The target is a DUF3006 domain-containing protein from an unclassified Thioalkalivibrio: MSIDKPERGMVDAFEGEWARVIMGEPGYESAQIVPRARLPEDTRVGDVMRVWCPKDVPLEQAAFQFDEQETAEARRRIRSKLDRLRQRQT

The starting antibody Fv, numbered sequentially along each chain: VH: QVQLQQSGAELSKPGASVKMSCKASGYTFTSFSMHWIKQRPGQGLEWIGYISPNDGKTEYNQNFKDKATLTADKSSSTAYMELSSLTSEDSAVYYCARNLYGLDYWGQGTTLTVSS VL: DIQLTQSPSSLAVSAGDNVTMSCKSSQSLFLETFNRNALAWYQQKPGQSPKLLIYWASTRQSGVPDRFTGSGSGTDFTLTISRVQVEDLAIYYCHQLPKGSTFGGGTKLEIK

Backbone model:
């Protein structure tokens, strides 16, 4: 049975019919390769997913759901880094 | 268990069209692309193309883009291939195969014979 | 457009022998994004559909005996079968994805 506590997965790249998903929280991440079709339609690089992967079920069979809040937070972190880089160049 | 059950053998005449099917069971049909492969008697394997049943996207081998049309029906978990303008060169066994990190499950093949 | 060249085209061995066959790609199959080589091996026994043996160049598919070993990287790949058994009589194909899709011409293995 699925556990009611999903993991975090950030979509980081696509290659053909596959996607690279960075599983886990910052600092404890691992890269995994899953079928692109397993992800929600219109998934883009940088999107963050809630991932339900019951024990002993391979990740390519896990459920993926777009996480709007975590995606927005991840994008804010990138924006903040870019703003600091622009300040250093001025 | 994962199964891909293909439709039965076809006997056709030159110039006709044929549509064959590949019914999937034992997995979530929309989560994996379906590939089609041609094998002429005594010959190797030749990739035709694939369809992603999730969104209907297709990619074709250039040699088949005017020959084959791939479609899928989510409600019946069935992929289809239509071959048009048949010639004797189209006589072959045609396989469907599911793609994960390779073509991990194959149908039993549909034999097409094109004769005058 | 990627071409896969398999050699030898056929070979005959005695049961118990170790065999090696080659697949050479016209372009590198290494996917830097995934840190993987996108090369698979298939076995097709007489009268049967092909069966996946190896993916990502060296990962065995579930249920495949460990006497089947895939190796290599970039453009040069090898399938090794140790202690060949009579049921290993087949044609072996290499295959690449996702840079289009290409099968090699096959290597036919016969048991004397």
């Amino acid at each position: 049975m699925s556990i009611d506590k999903p993991e975090r997965g950030m979509v980081d790249a696509f290659e053909g019919e596959w996607a690279r998903v960075i599983m886990g929280e910052p600092g404890y991440e691992s890269a995994q390769i899953v079928p692109r079709a397993r992800l929600p339609e219109d998934t883009r690089v940088g999107d963050v997913m809630r991932v339900w992967c019951p024990k002993d079920v391979p990740l390519e069979q896990a459920a993926f759901q777009f996480d709007e809040q975590e995606t927005a937070e991840a994008r804010r972190r990138i924006r903040s880094k870019l703003d600091r880089l622009r300040q250093r160049q001025t | 268990q994962v199964q891909l059950q293909q439709s039965g053998a076809e006997l056709s005449k030159p110039g006709a069209s044929v549509k064959m099917s590949c019914k999937a069971s034992g997995y979530t049909f929309t989560s994996f692309s379906m590939h089609w492969i041609k094998q002429r008697p005594g010959q190797g394997l030749e990739w035709i193309g694939y369809i992603s049943p999730n969104d209907g996207k297709t990619e074709y081998n250039q040699n088949f883009k005017d020959k084959a049309t791939l479609t899928a029906d989510k409600s019946s978990s069935t992929a289809y291939m239509e071959l048009s303008s048949l010639t004797s060169e189209d006589s072959a066994v045609y396989y469907c195969a599911r793609n994960l990190y390779g073509l991990d499950y194959w149908g039993q093949g549909t034999t097409l014979t094109v004769s005058s | 457009d990627i071409q896969l060249t398999q050699s030898p085209s056929s070979l005959a061995v005695s049961a118990g022998d170790n065999v090696t066959m080659s697949c050479k790609s016209s372009q590198s199959l290494f996917l830097e994004t995934f840190n993987r080589n996108a090369l698979a091996w298939y076995q097709q026994k007489p009268g049967q559909s092909p069966k996946l043996l190896i993916y990502w160049a060296s990962t065995r598919q579930s249920g495949v005996p460990d006497r089947f070993t895939g190796s290599g990287s970039g453009t040069d790949f090898t399938l090794t079968i140790s202690r060949v058994q009579v049921e290993d009589l087949a044609i072996y194909y290499c295959h690449q994805l996702p840079k289009g899709s290409t099968f090699g011409g096959g290597t036919k293995l016969e048991i004397k």

All structures and binding changes here are computed predictions, not laboratory measurements.

## Heavy 33 and 35

The first variant changes S to K at heavy position 33 and H to K at heavy position 35. Both original residues hydrogen-bond to target E17. For this pair, the model expects binding to fall, and finds no reliable pose. Lysine complements glutamate's charge, but two long side chains probably fit poorly here.

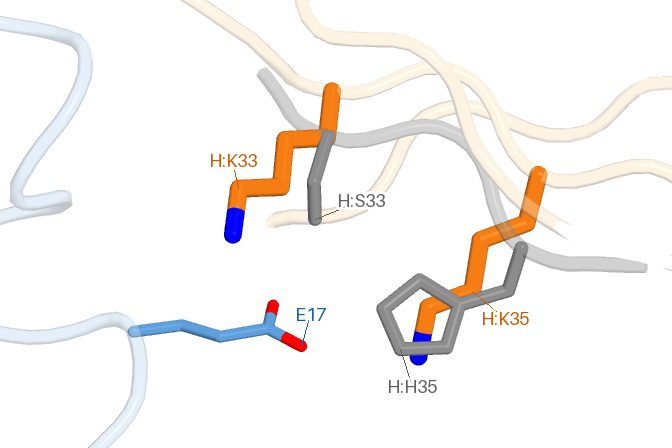
S to K at heavy 33 and H to K at heavy 35 beside target E17, with old side chains gray, new ones orange and target residues blue. Dashes in these pictures mark polar contacts in a single prediction; the text follows the consensus of the predictions, so the two can differ.

## Heavy 31

Heavy S31, which touches and hydrogen-bonds to target R38, changes to G. Predicted binding is stronger, making this the best design so far. Glycine only grazes target P35, A37 and R38, but light T33 gains a hydrogen bond to target E15. Removing the side chain may let the antibody settle differently.

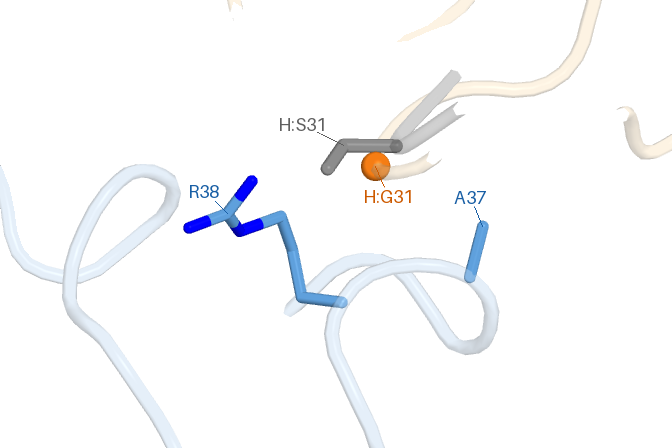
S to G at heavy 31, with target A37 and R38.

## Heavy 31, 54 and 101

This variant combines G to F at heavy 31, N to F at heavy 54 and Y to M at heavy 101. Heavy N54 hydrogen-bonds to the backbone of target A37. Heavy Y101 lies against target W18, I33 and E60 and bonds to the I33 backbone.

The variant shows greatly reduced predicted binding, with no dependable pose. Neither F nor M can supply those side-chain hydrogen bonds, though no single change can be blamed.

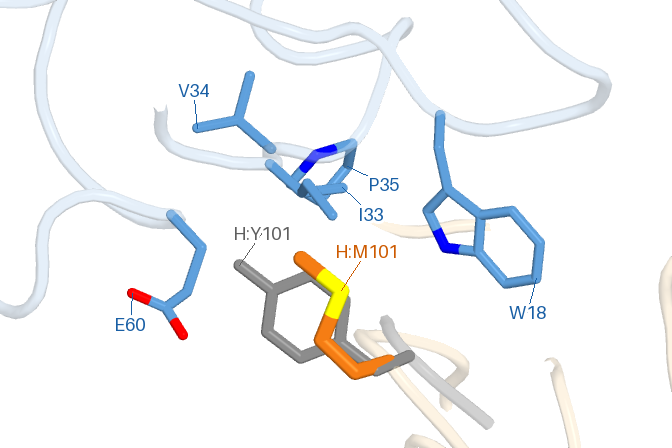
Y to M at heavy 101, with target W18, I33, V34, P35 and E60.

## Heavy 50 and 101, light 34

Next come Y to H at heavy 50, Y to W at heavy 101 and F to Y at light 34. Heavy Y50 rests on target E17, while light F34 touches target E15, W18, A19, R20 and I33. Afterward, the antibody is predicted to bind far more loosely, and its pose is uncertain. Every replacement is aromatic, which suggests that exact ring shape and polarity matter.

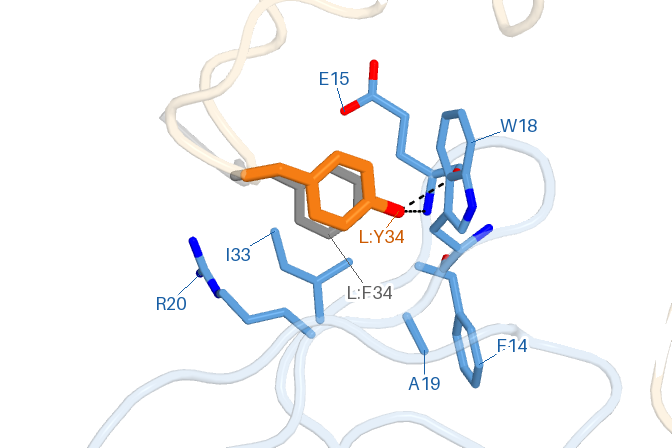
F to Y at light 34, with target E15, W18, A19, R20 and I33.

## Heavy 54, light 32 and 97

The changes are N to K at heavy 54, E to S at light 32 and L to Q at light 97. Heavy N54 bonds to target A37, light E32 has no lasting contact, and light L97 touches target W18.

The antibody is now predicted to bind more readily, and all three changes carry forward. Heavy K54 reaches the backbones of both target A37 and L39. Light Q97 still touches target W18, joined by light A38, while light S32 has no steady partner. The extra hydrogen bond may help, but its effect is not isolated.

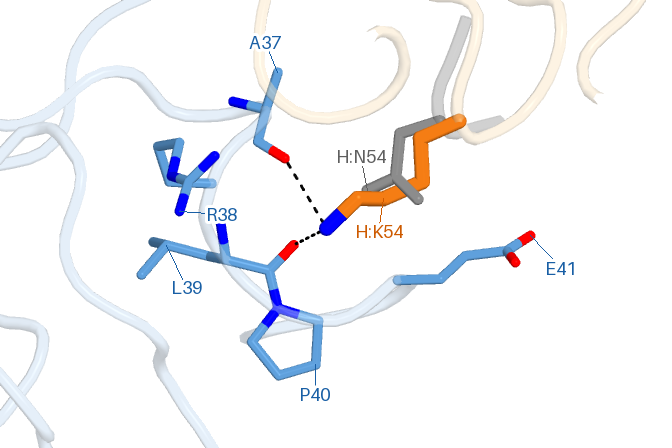
N to K at heavy 54, with target A37 through E41.

## Heavy 28 and 99

Heavy T28, which brushes target R38, changes to I, and heavy N99, which hydrogen-bonds to target E17, changes to Q. The model expects binding to fall sharply. Isoleucine makes only glancing contacts, and glutamine loses the bond. One extra methylene probably misplaces the amide.

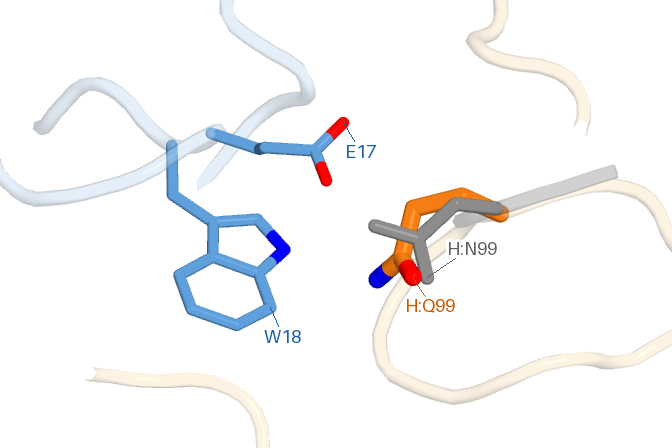
N to Q at heavy 99, with target E17 and W18.

## Heavy 54, light 31 and 33

This variant changes K to R at heavy 54, L to N at light 31 and T to L at light 33. Heavy K54 bonds to target A37 and L39, light L31 covers target E15 and W18, and light T33 contacts target R20.

Predicted binding is much weaker than for the best design so far. Arginine keeps both backbone bonds, and light L33 keeps target R20 and adds A13. Light N31 bonds to target E15 but leaves W18, and light A38 also loses touch with W18. Uncovering that tryptophan may be the cost.

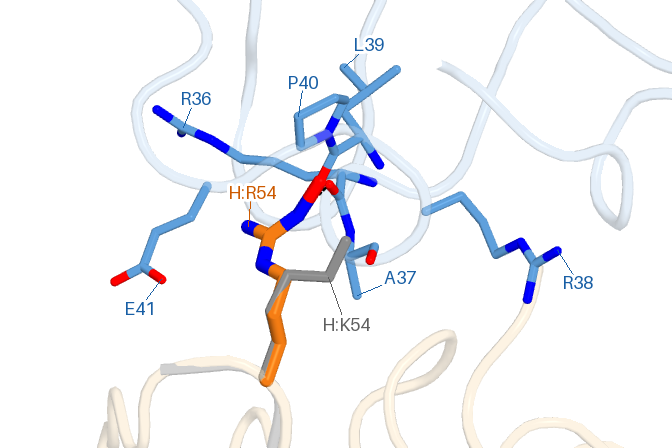
K to R at heavy 54, with target R36 through E41.

## Heavy 33

Heavy S33, a hydrogen-bond partner of target E17, changes to D. This variant shows reduced predicted binding. Aspartate puts a negative charge beside the glutamate, probably trading a bond for repulsion.

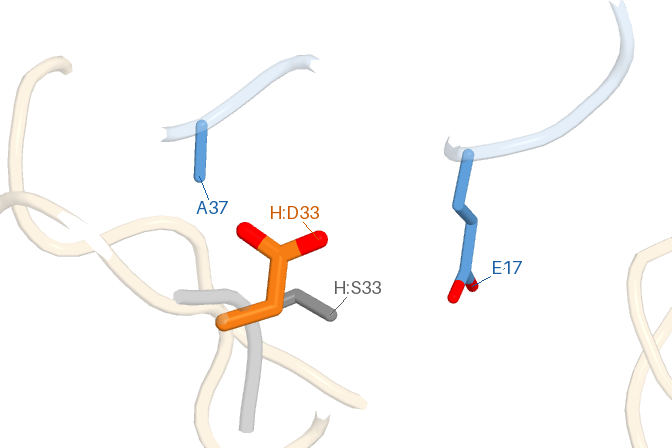
S to D at heavy 33, with target E17 and A37.

## Heavy 100, light 97

Here L changes to D at heavy 100, and Q returns to L at light 97. Heavy L100 touches target P35 and E60, and its backbone bonds to target W18, which light Q97 also contacts.

The antibody is expected to bind more loosely. Heavy D100 keeps the backbone bond and forms a salt bridge with target R38. Light L97 still touches target W18, but light L31 and A38 no longer do. The salt bridge may not repay that loss and the cost of shielding a charge from water.

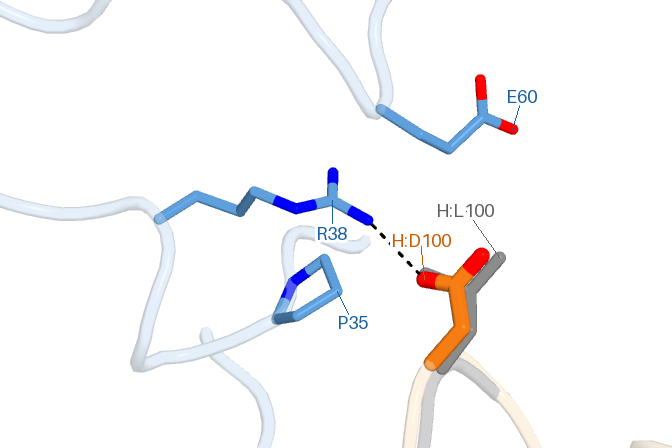
L to D at heavy 100, with target P35, R38 and E60.

## Heavy 55 and 101, light 97

The changes are D to S at heavy 55, Y to N at heavy 101 and Q to D at light 97. Heavy D55 sits near the like-charged target E41, and the other two touch target W18. This antibody is predicted to bind far less readily, without a trustworthy pose. Losing tyrosine's broad contact plausibly outweighs any relief of repulsion.

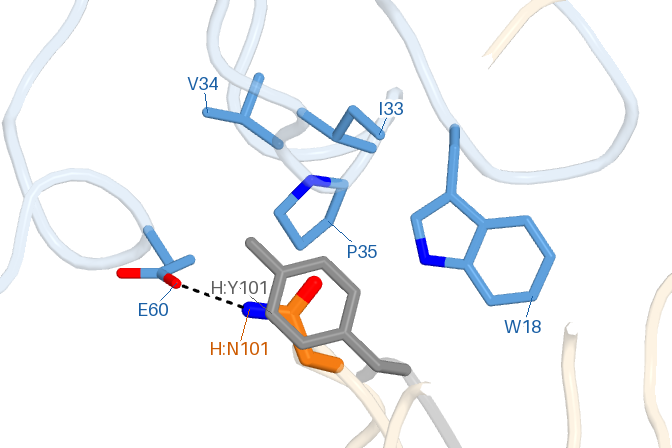
Y to N at heavy 101, with target W18, I33, V34, P35 and E60.

## Heavy 50, light 31 and 36

This variant changes Y to V at heavy 50, L to F at light 31 and R to Y at light 36. The originals touch target E17, target E15 and W18, and target I33, respectively. The model expects binding to drop steeply. No pose is reliable, so contacts cannot explain the result.

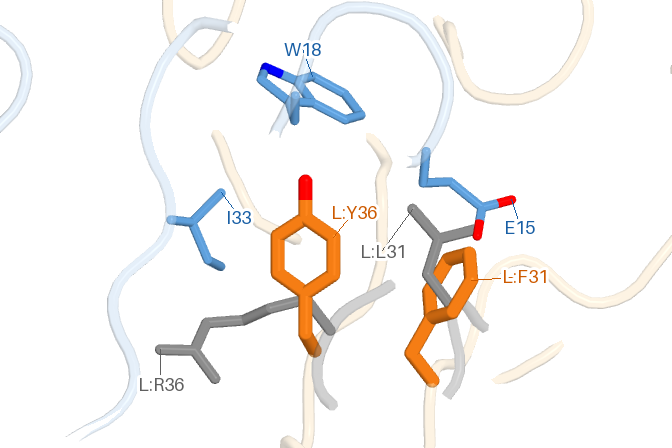
L to F at light 31 and R to Y at light 36, laid onto the earlier design's pose with target E15, W18 and I33.

## Light 34 and 38

Light F34, spread across the target surface around W18, changes to I. Light A38, also on target W18, changes to M. Predicted binding is far weaker. Methionine keeps its contact, but isoleucine reaches only target I33, and neighboring light-chain contacts disappear. A branched side chain apparently cannot replace the flat ring.

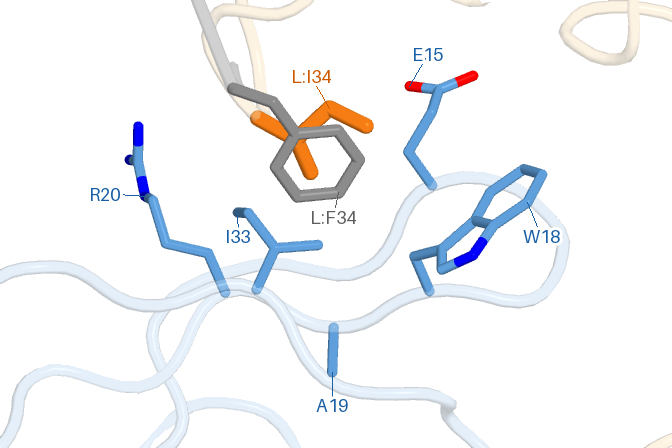
F to I at light 34, with target E15, W18, A19, R20 and I33.

## Light 36 and 97

Light R36, against target I33, changes to K, and light Q97, against target W18, changes to G. The variant shows reduced predicted binding. Lysine preserves its contact, whereas glycine and light A38 lose touch with target W18, possibly leaving a gap.

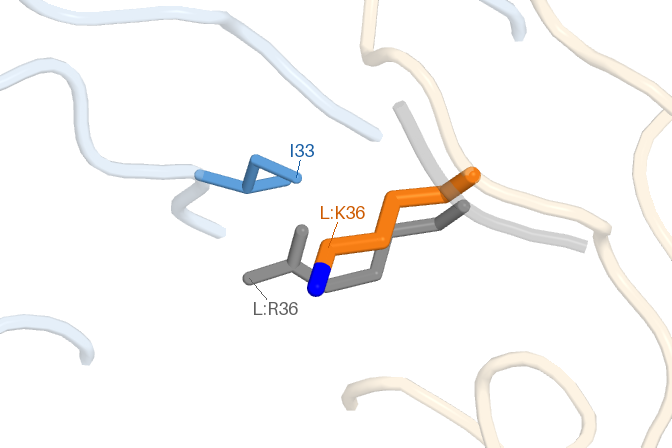
R to K at light 36, with target I33.

## Heavy 32 and 33

Heavy F32, which skims target A37, R38 and Q61, changes to Y. Heavy S33, bonded to target E17, changes to Q. The antibody is expected to bind much more loosely. Tyrosine settles on target R38, but glutamine touches E17 without bonding, and heavy H35, Y50 and N99 all lose their E17 contacts. The longer side chain probably disrupts the whole network.

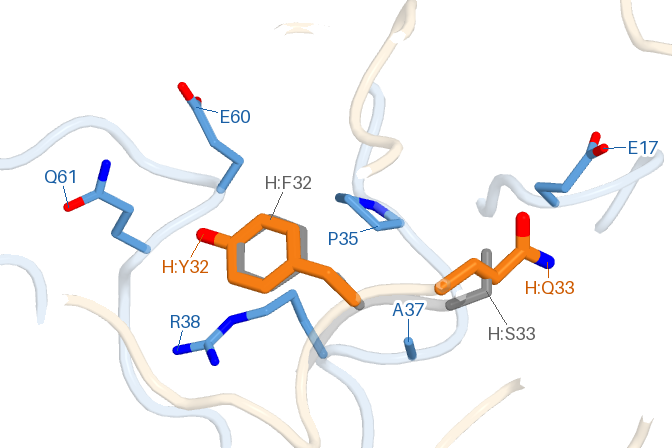
F to Y at heavy 32 and S to Q at heavy 33, with target E17, P35, A37, R38, E60 and Q61.

## Heavy 32 and 100

This variant changes F to W at heavy 32 and L to N at heavy 100. The phenylalanine makes only faint contacts, while the leucine touches target P35 and E60.

The antibody is predicted to bind more readily, and both changes are kept. Heavy W32 lies against target P35, R38 and Q61, and heavy N100 retains the backbone bond to target W18. Heavy Y101 gains target V34 and P35, although light A38 leaves W18. The smaller, neutral asparagine may make room for the larger ring, but neither change is tested alone.

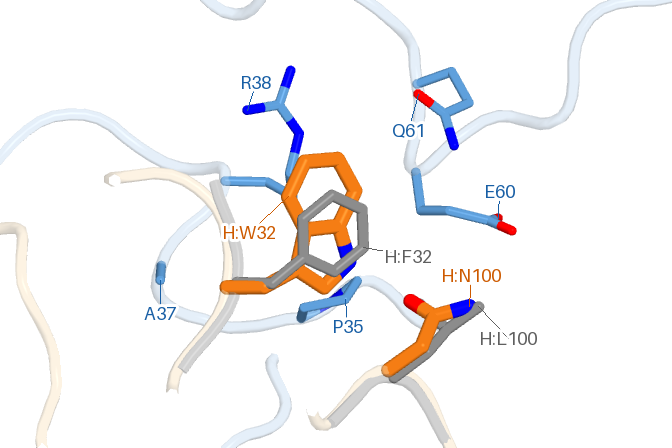
F to W at heavy 32 and L to N at heavy 100, with target P35, A37, R38, E60 and Q61.

## What the predictions favor

The best design overall carries heavy G31, W32, K54 and N100 with light S32 and Q97. It has a confidently modelled interface and far stronger predicted binding than the start: VH: QVQLQQSGAELSKPGASVKMSCKASGYTFTGWSMHWIKQRPGQGLEWIGYISPKDGKTEYNQNFKDKATLTADKSSSTAYMELSSLTSEDSAVYYCARNNYGLDYWGQGTTLTVSS VL: DIQLTQSPSSLAVSAGDNVTMSCKSSQSLFLSTFNRNALAWYQQKPGQSPKLLIYWASTRQSGVPDRFTGSGSGTDFTLTISRVQVEDLAIYYCHQQPKGSTFGGGTKLEIK

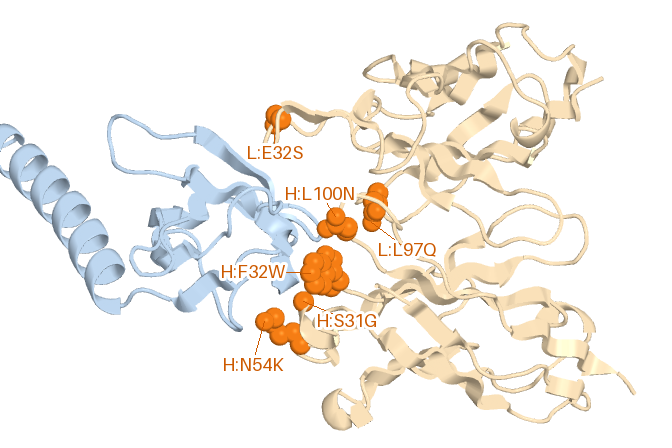
The final complex, with the target pale blue, the antibody pale orange and side chains that differ from the start as orange spheres.

Around the target's loop residue E17, the predictions favor precisely placed hydrogen-bond donors at heavy S33, H35 and N99, backed by heavy Y50. Longer or charged replacements fare poorly.

Target W18 and I33 form a strand surface that suits close packing from heavy Y101 and light L31, F34 and W56, with light R36 and Q97 alongside. Every variant replacing heavy Y101, light L31 or light F34 loses predicted binding, though always with other changes present.

The room for improvement appears near target P35 through L39. There the predictions favor glycine at heavy 31, a large ring at heavy 32 paired with a small neutral residue at heavy 100, and a lysine at heavy 54 that reaches the target's backbone. They disfavor crowding target E17, placing an acid beside it, or trading packing on W18 for a new polar contact.